Q: The target is a helix-turn-helix protein from Alicyclobacillus: MLGERLRTLRKSRNLKRDDVASAIGVTPRVITFYETGDKKPTLDTAIKLADFFDVSLDYLVGRSDDPTPPNRKCTGGH

The starting binder is a nanobody, numbered sequentially: DVQLQESGGGLVQAGGSLRLSCAASGSVDSFQQMGWWRQAPGKEREFVARIKNTGRTALADSVKGRFTISIDSAENTLALQMNRLKPEDTAVYYCFAMSETAYWGQGTQVTVSS

Folding the sequences together gives this model.
Amino acid sequence: MLGERLRTLRKSRNLKRDDVASAIGVTPRVITFYETGDKKPTLDTAIKLADFFDVSLDYLVGRSDDPTPPNRKCTGGH
Amino acid sequence: DVQLQESGGGLVQAGGSLRLSCAASGSVDSFQQMGWWRQAPGKEREFVARIKNTGRTALADSVKGRFTISIDSAENTLALQMNRLKPEDTAVYYCFAMSETAYWGQGTQVTVSS
Repeated sequence: MLGERLRTLRKSRNLKRDDVASAIGVTPRVITFYETGDKKPTLDTAIKLADFFDVSLDYLVGRSDDPTPPNRKCTGGH
Repeated sequence: DVQLQESGGGLVQAGGSLRLSCAASGSVDSFQQMGWWRQAPGKEREFVARIKNTGRTALADSVKGRFTISIDSAENTLALQMNRLKPEDTAVYYCFAMSETAYWGQGTQVTVSS
């Protein structure tokens, strides 16, 4: 789930794997591994990815279909 | 439709400073984040710095302590203050803005001579 969502987020924003990798401090090969499901990111890396794409961690890891980050939810009530 | 225009690039000696600006056709406050990326000849575009609409910043390790990113809401611009420049900082610098999609500027050349 994470791999498919990561690829969708990246492509919908017209970003290369190099762009994402550079932004979070990993290699582009590691991004490829995450997208294919060959490796899972650490918790810290998953948080960096969610923060970069401005989505909730729950969305990124597949626990929710709501991509809205928590601080926006807190201001809007829920 | 978002348009980004960079300015402030140029030639500077090592140890010098430059301030890059990026003007946006929409409000700079409307983006989830803005930032700067750079591309040296023959290399892939690499992250330099970003600032989120919350005020949170992140910088690449190679520029921490030397570069500062900020938003000037009054001028509706994104800025990058570059201090203690090194020849390795020579690149085309691209303004970056992201909301539902990423927007890129045309780039401004920064050349640091030794």

Where do they meet?

A: All structures and binding effects here are computed, not measured. The site is largely helical. The binder's framework residues W37, R45 and F47 cover target D19, S22 and A23. Among its CDR loops, CDR1 meets target F52 and D54, CDR2 reaches D51, and CDR3 lies against R13 and L15.

Q: What do the binder mutations Q33R and R56F do?

A: They are expected to reduce affinity sharply. Q33 hydrogen-bonds to the backbone of target F52, and R56 forms a salt bridge with target D51, which phenylalanine cannot do. The mutant has no reliable placement, so its contacts are unknown.

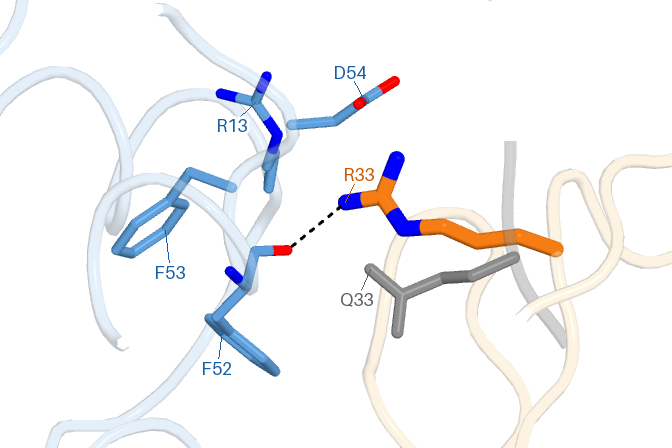
Q33R near target R13, F52 and D54, with the old side chain gray, the new orange and target residues blue. In every panel, a dashed line is a polar contact in that particular model; only those that persist from model to model count as bonds in the text.

Q: How about Q32N, K52H and T54E?

A: The predicted effect is positive, making this the current lead. N32 rests against target D54 as Q32 does. H52 only grazes target D51, giving up lysine's hydrogen bond and salt bridges, while binder E54 gains a faint contact with target N71. These contacts don't explain the gain.

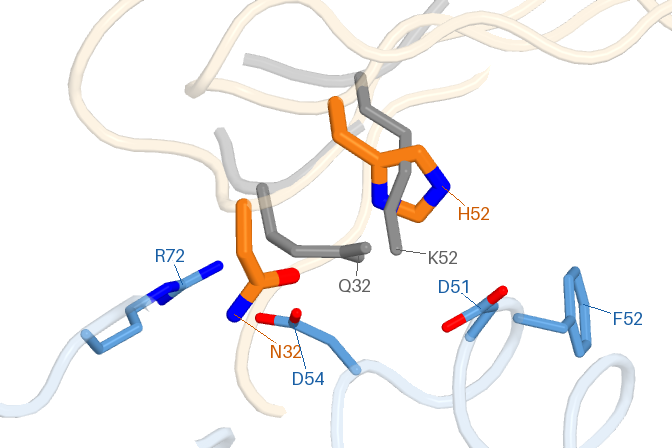
Q32N and K52H beside target D51, F52 and D54.

Q: And E100Y with T101P?

A: The predicted effect is strongly negative. Both original CDR3 residues brush target S12 and R13, and the mutant cannot be placed with confidence. Tyrosine's bulk or proline's rigidity may distort the loop.

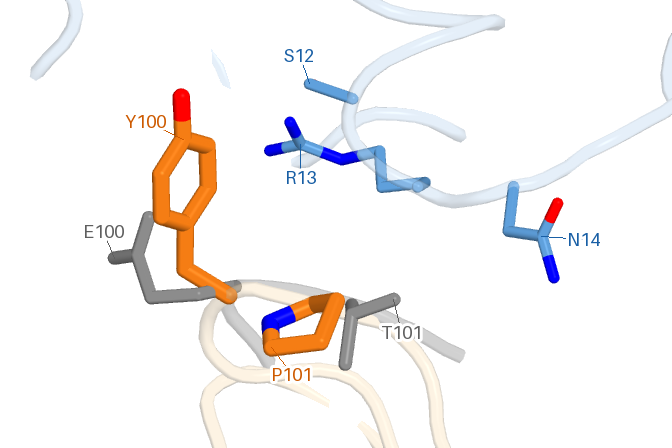
E100Y and T101P near target S12, R13 and N14.

Q: What happens with R50K and F96M?

A: Affinity is expected to fall steeply. R50 hydrogen-bonds to the backbone of target A23 and lies against target F52, while F96 skims target L15. The new contacts are uncertain, but lysine may be a poor substitute for arginine's longer, flat-ended side chain.

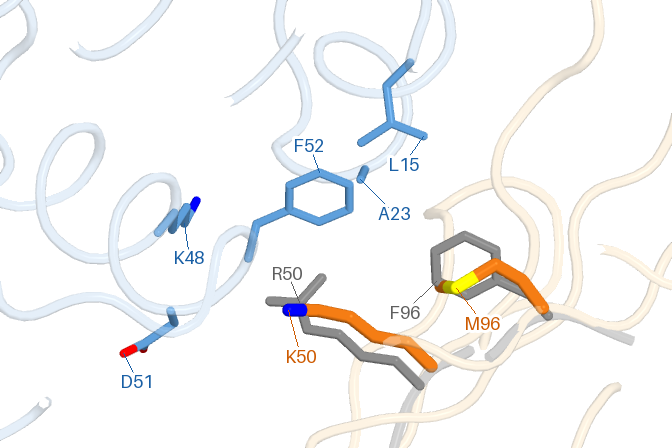
R50K and F96M with target L15, A23 and F52.

Q: What about N53D with R56P?

A: This pair is expected to reduce affinity greatly, and gives no dependable complex. N53 only grazes target R72, but replacing R56 removes the charge that pairs with target D51. Proline could also strain CDR2.

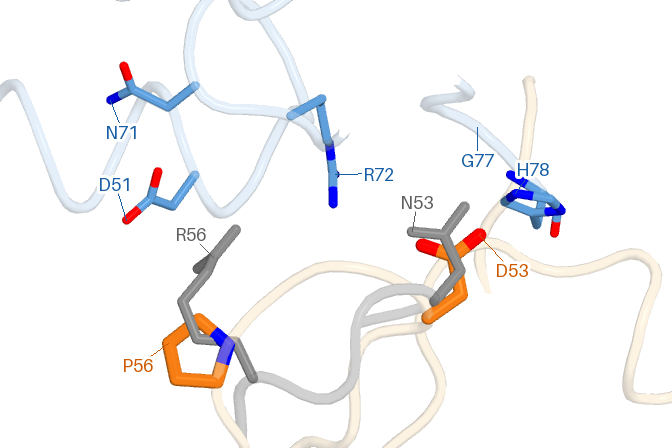
N53D and R56P near target D51, N71 and R72.

Q: How do N32F, R56G and S99T fare?

A: Their predicted effect is very negative. In the current lead, these positions meet target D54, D51 and, lightly, R13. The mutant's position is unclear, though glycine cannot form a salt bridge and phenylalanine may suit an acidic neighbour poorly.

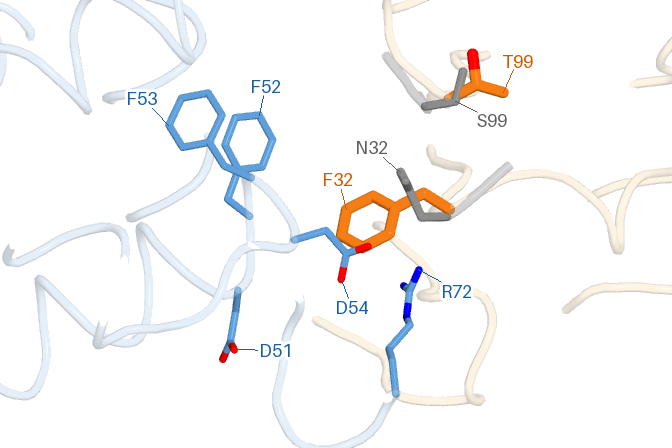
N32F and S99T, overlaid on the earlier design's pose, near target F52 and D54.

Q: And N32Q, R56S and M98R?

A: A large loss of affinity is predicted, with no trustworthy arrangement. Serine cannot replace R56's charge. M98 nestles against target R13 and F52, where an arginine might be repelled by R13. N32Q simply restores the starting residue beside target D54.

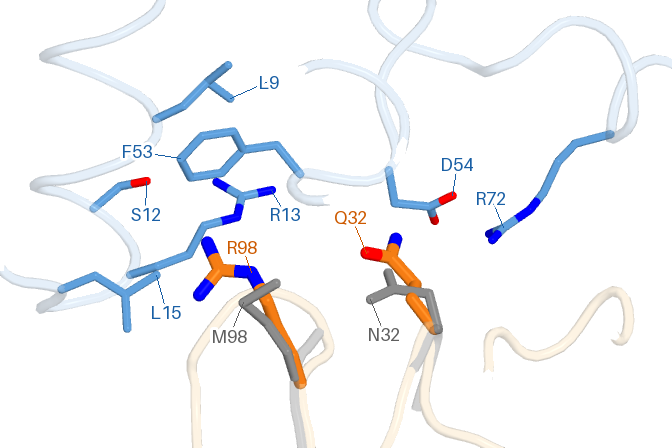
M98R and N32Q, overlaid on the earlier design's pose, near target R13, L15 and D54.

Q: What of N32Q, E54S and A102M?

A: They are expected to reduce affinity markedly. N32 lies against target D54, E54 brushes target N71, and A102 brushes target R13 and L15. Methionine might crowd that last spot, but with three mutations and no credible complex, the cause stays open.

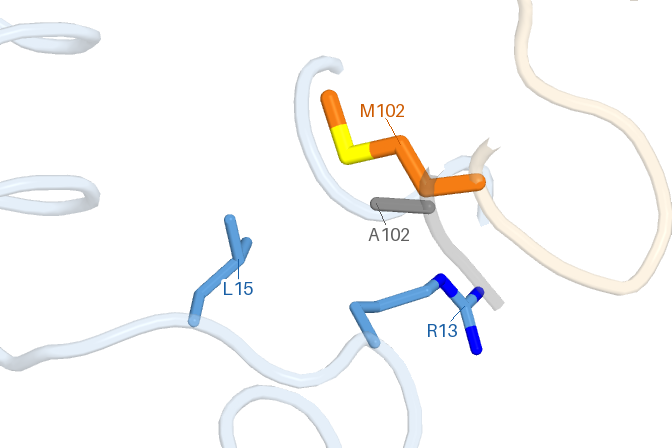
A102M beside target R13 and L15.

Q: What does A102S do alone?

A: It is expected to enhance affinity, and joins the current lead. Alanine's light contacts give way to two hydrogen bonds with the backbone of target R13: one from the binder's backbone, also seen in the starting design, and one from serine's hydroxyl. This small polar group probably helps anchor CDR3.

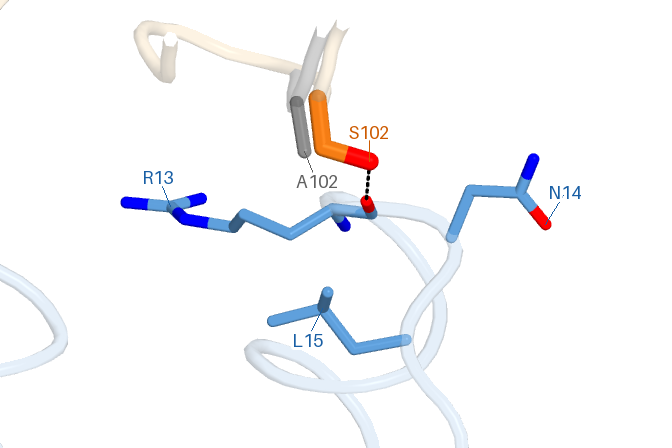
A102S beside target R13, N14 and L15.

Q: How about Q33Y, N53W and M98Y?

A: The predicted effect is heavily negative. Q33 and M98 both engage target F52, and N53 sits near target R72. The design finds no convincing fit, perhaps because three aromatic rings need too much room.

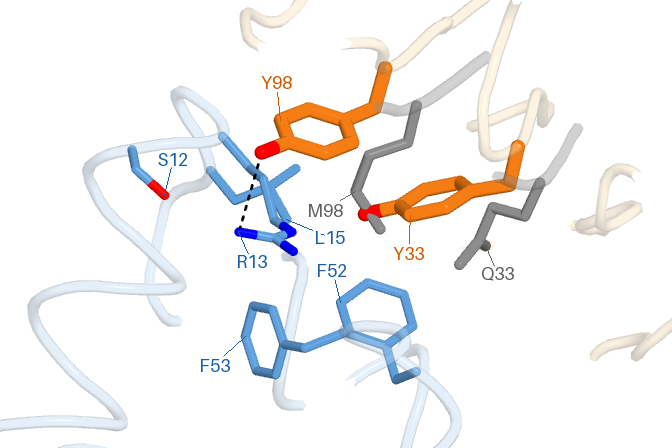
M98Y and Q33Y near target R13, L15 and F52.

Q: And R56K, M98A and S99G?

A: Expected affinity drops a long way, and the new contacts cannot be assigned. Lysine keeps the charge but may not reach target D51 as arginine does. Alanine offers target R13 and F52 less surface than methionine, and glycine may loosen CDR3.

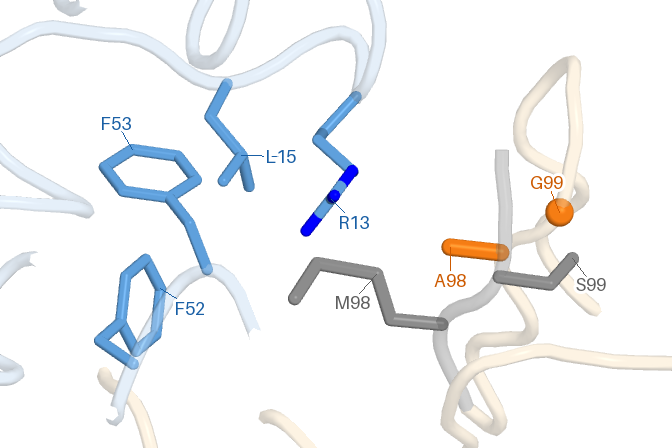
M98A and S99G near target R13, L15 and F52.

Q: What does T57I do?

A: Predicted affinity is essentially unchanged, so the current lead keeps T57. Neither threonine nor isoleucine makes lasting contact with the target, which fits that result.

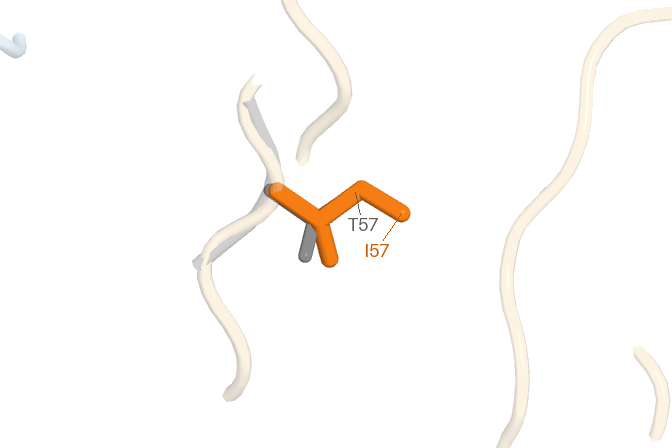
T57I, with no target residue near enough to draw.

Q: What about E54D with A58V?

A: Together they are expected to enhance affinity, and both carry forward. Binder D54 grazes target N71 just as glutamate does, and neither residue at position 58 steadily touches the target. The contacts offer no explanation, and neither mutation can take sole credit.

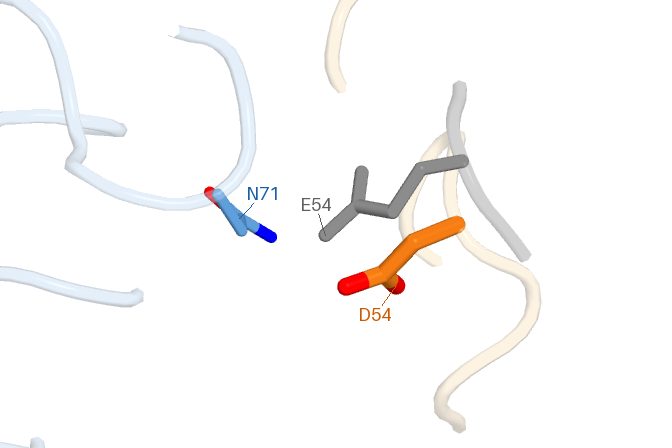
E54D beside target N71.

Q: How do N32D and S102T fare?

A: The predicted effect is severely negative, leaving the binder's placement uncertain. N32D puts a negative charge where asparagine meets the acidic target D54. Threonine keeps a hydroxyl, but its extra methyl might disturb the hydrogen bonds to target R13. Either could be responsible.

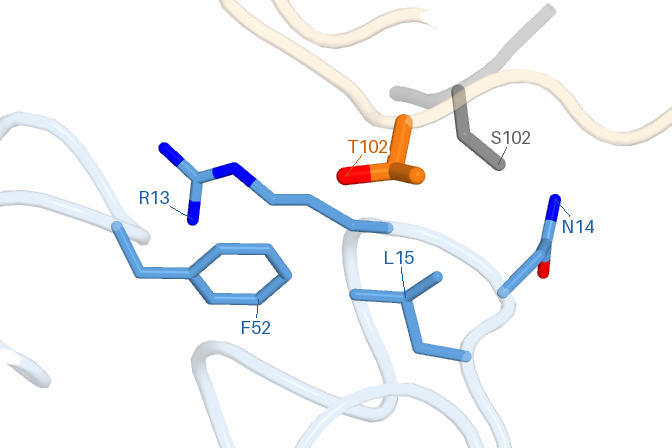
S102T near target R13, N14 and L15.

Q: And N53D by itself?

A: Its predicted effect is about neutral, so N53 stays. A hydrogen bond to target R72 becomes a salt bridge, perhaps an even trade once the cost of shedding water is counted. This points toward R56P as the trouble in the earlier pairing, although the surrounding sequence differs.

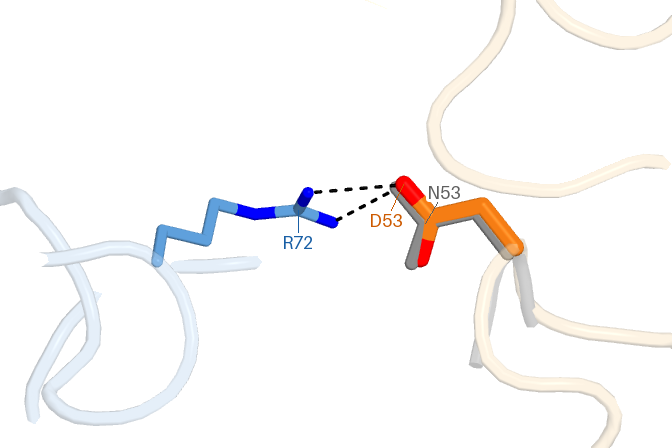
N53D beside target R72.

Q: What about D54G in the binder?

A: Affinity is expected to stay about level, and the current lead stands. The faint contact with target N71 disappears, as do N53's hydrogen bond to target R72 and R56's salt bridge to target D51. Losing that bridge may therefore not be enough to explain the designs that replace R56.

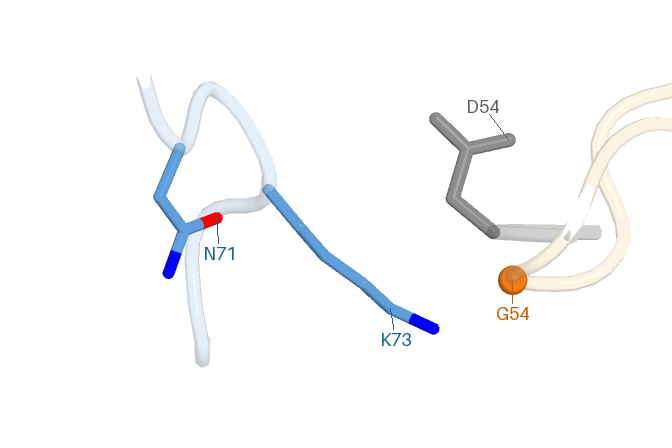
D54G near target N71 and K73.

Q: Which design comes out best overall?

A: The one carrying Q32N, K52H, T54D, A58V and A102S relative to the start. It is expected to enhance affinity greatly, and its modelled interface is moderately confident.

Its sequence is: DVQLQESGGGLVQAGGSLRLSCAASGSVDSFNQMGWWRQAPGKEREFVARIHNDGRTVLADSVKGRFTISIDSAENTLALQMNRLKPEDTAVYYCFAMSETSYWGQGTQVTVSS

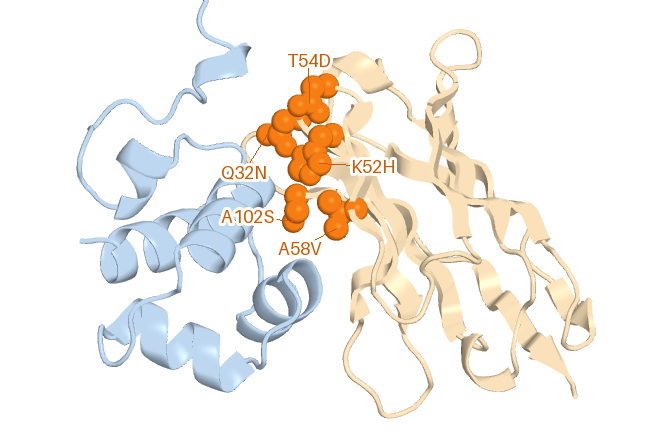
The whole final complex, target pale blue and binder pale orange, with side chains that differ from the start as orange spheres.

Q: What does this target want from a binder?

A: The predictions favor hydrogen bonds to its backbone: from binder Q33 to target F52, R50 to A23, and S102 to R13. Serine at 102 is the only gain traced to a single mutation. They also favor a neutral amide at 32 against target D54, methionine at 98 against target R13 and F52, and a polar partner at 53 for target R72. Arginine at 56 looks worth keeping, though it is never replaced alone.

In the framework, aromatic W37 and F47 cover the helix around target A23, and R45 pairs with target D19, but no mutation probes them. Positions 53, 54 and 57 tolerate some change.

The predictions disfavor bulky replacements at 33, 98 and 102, prolines in the contacting loops, and new like charges beside target R13 or D54. Each of those cautions is inferred from designs with several mutations.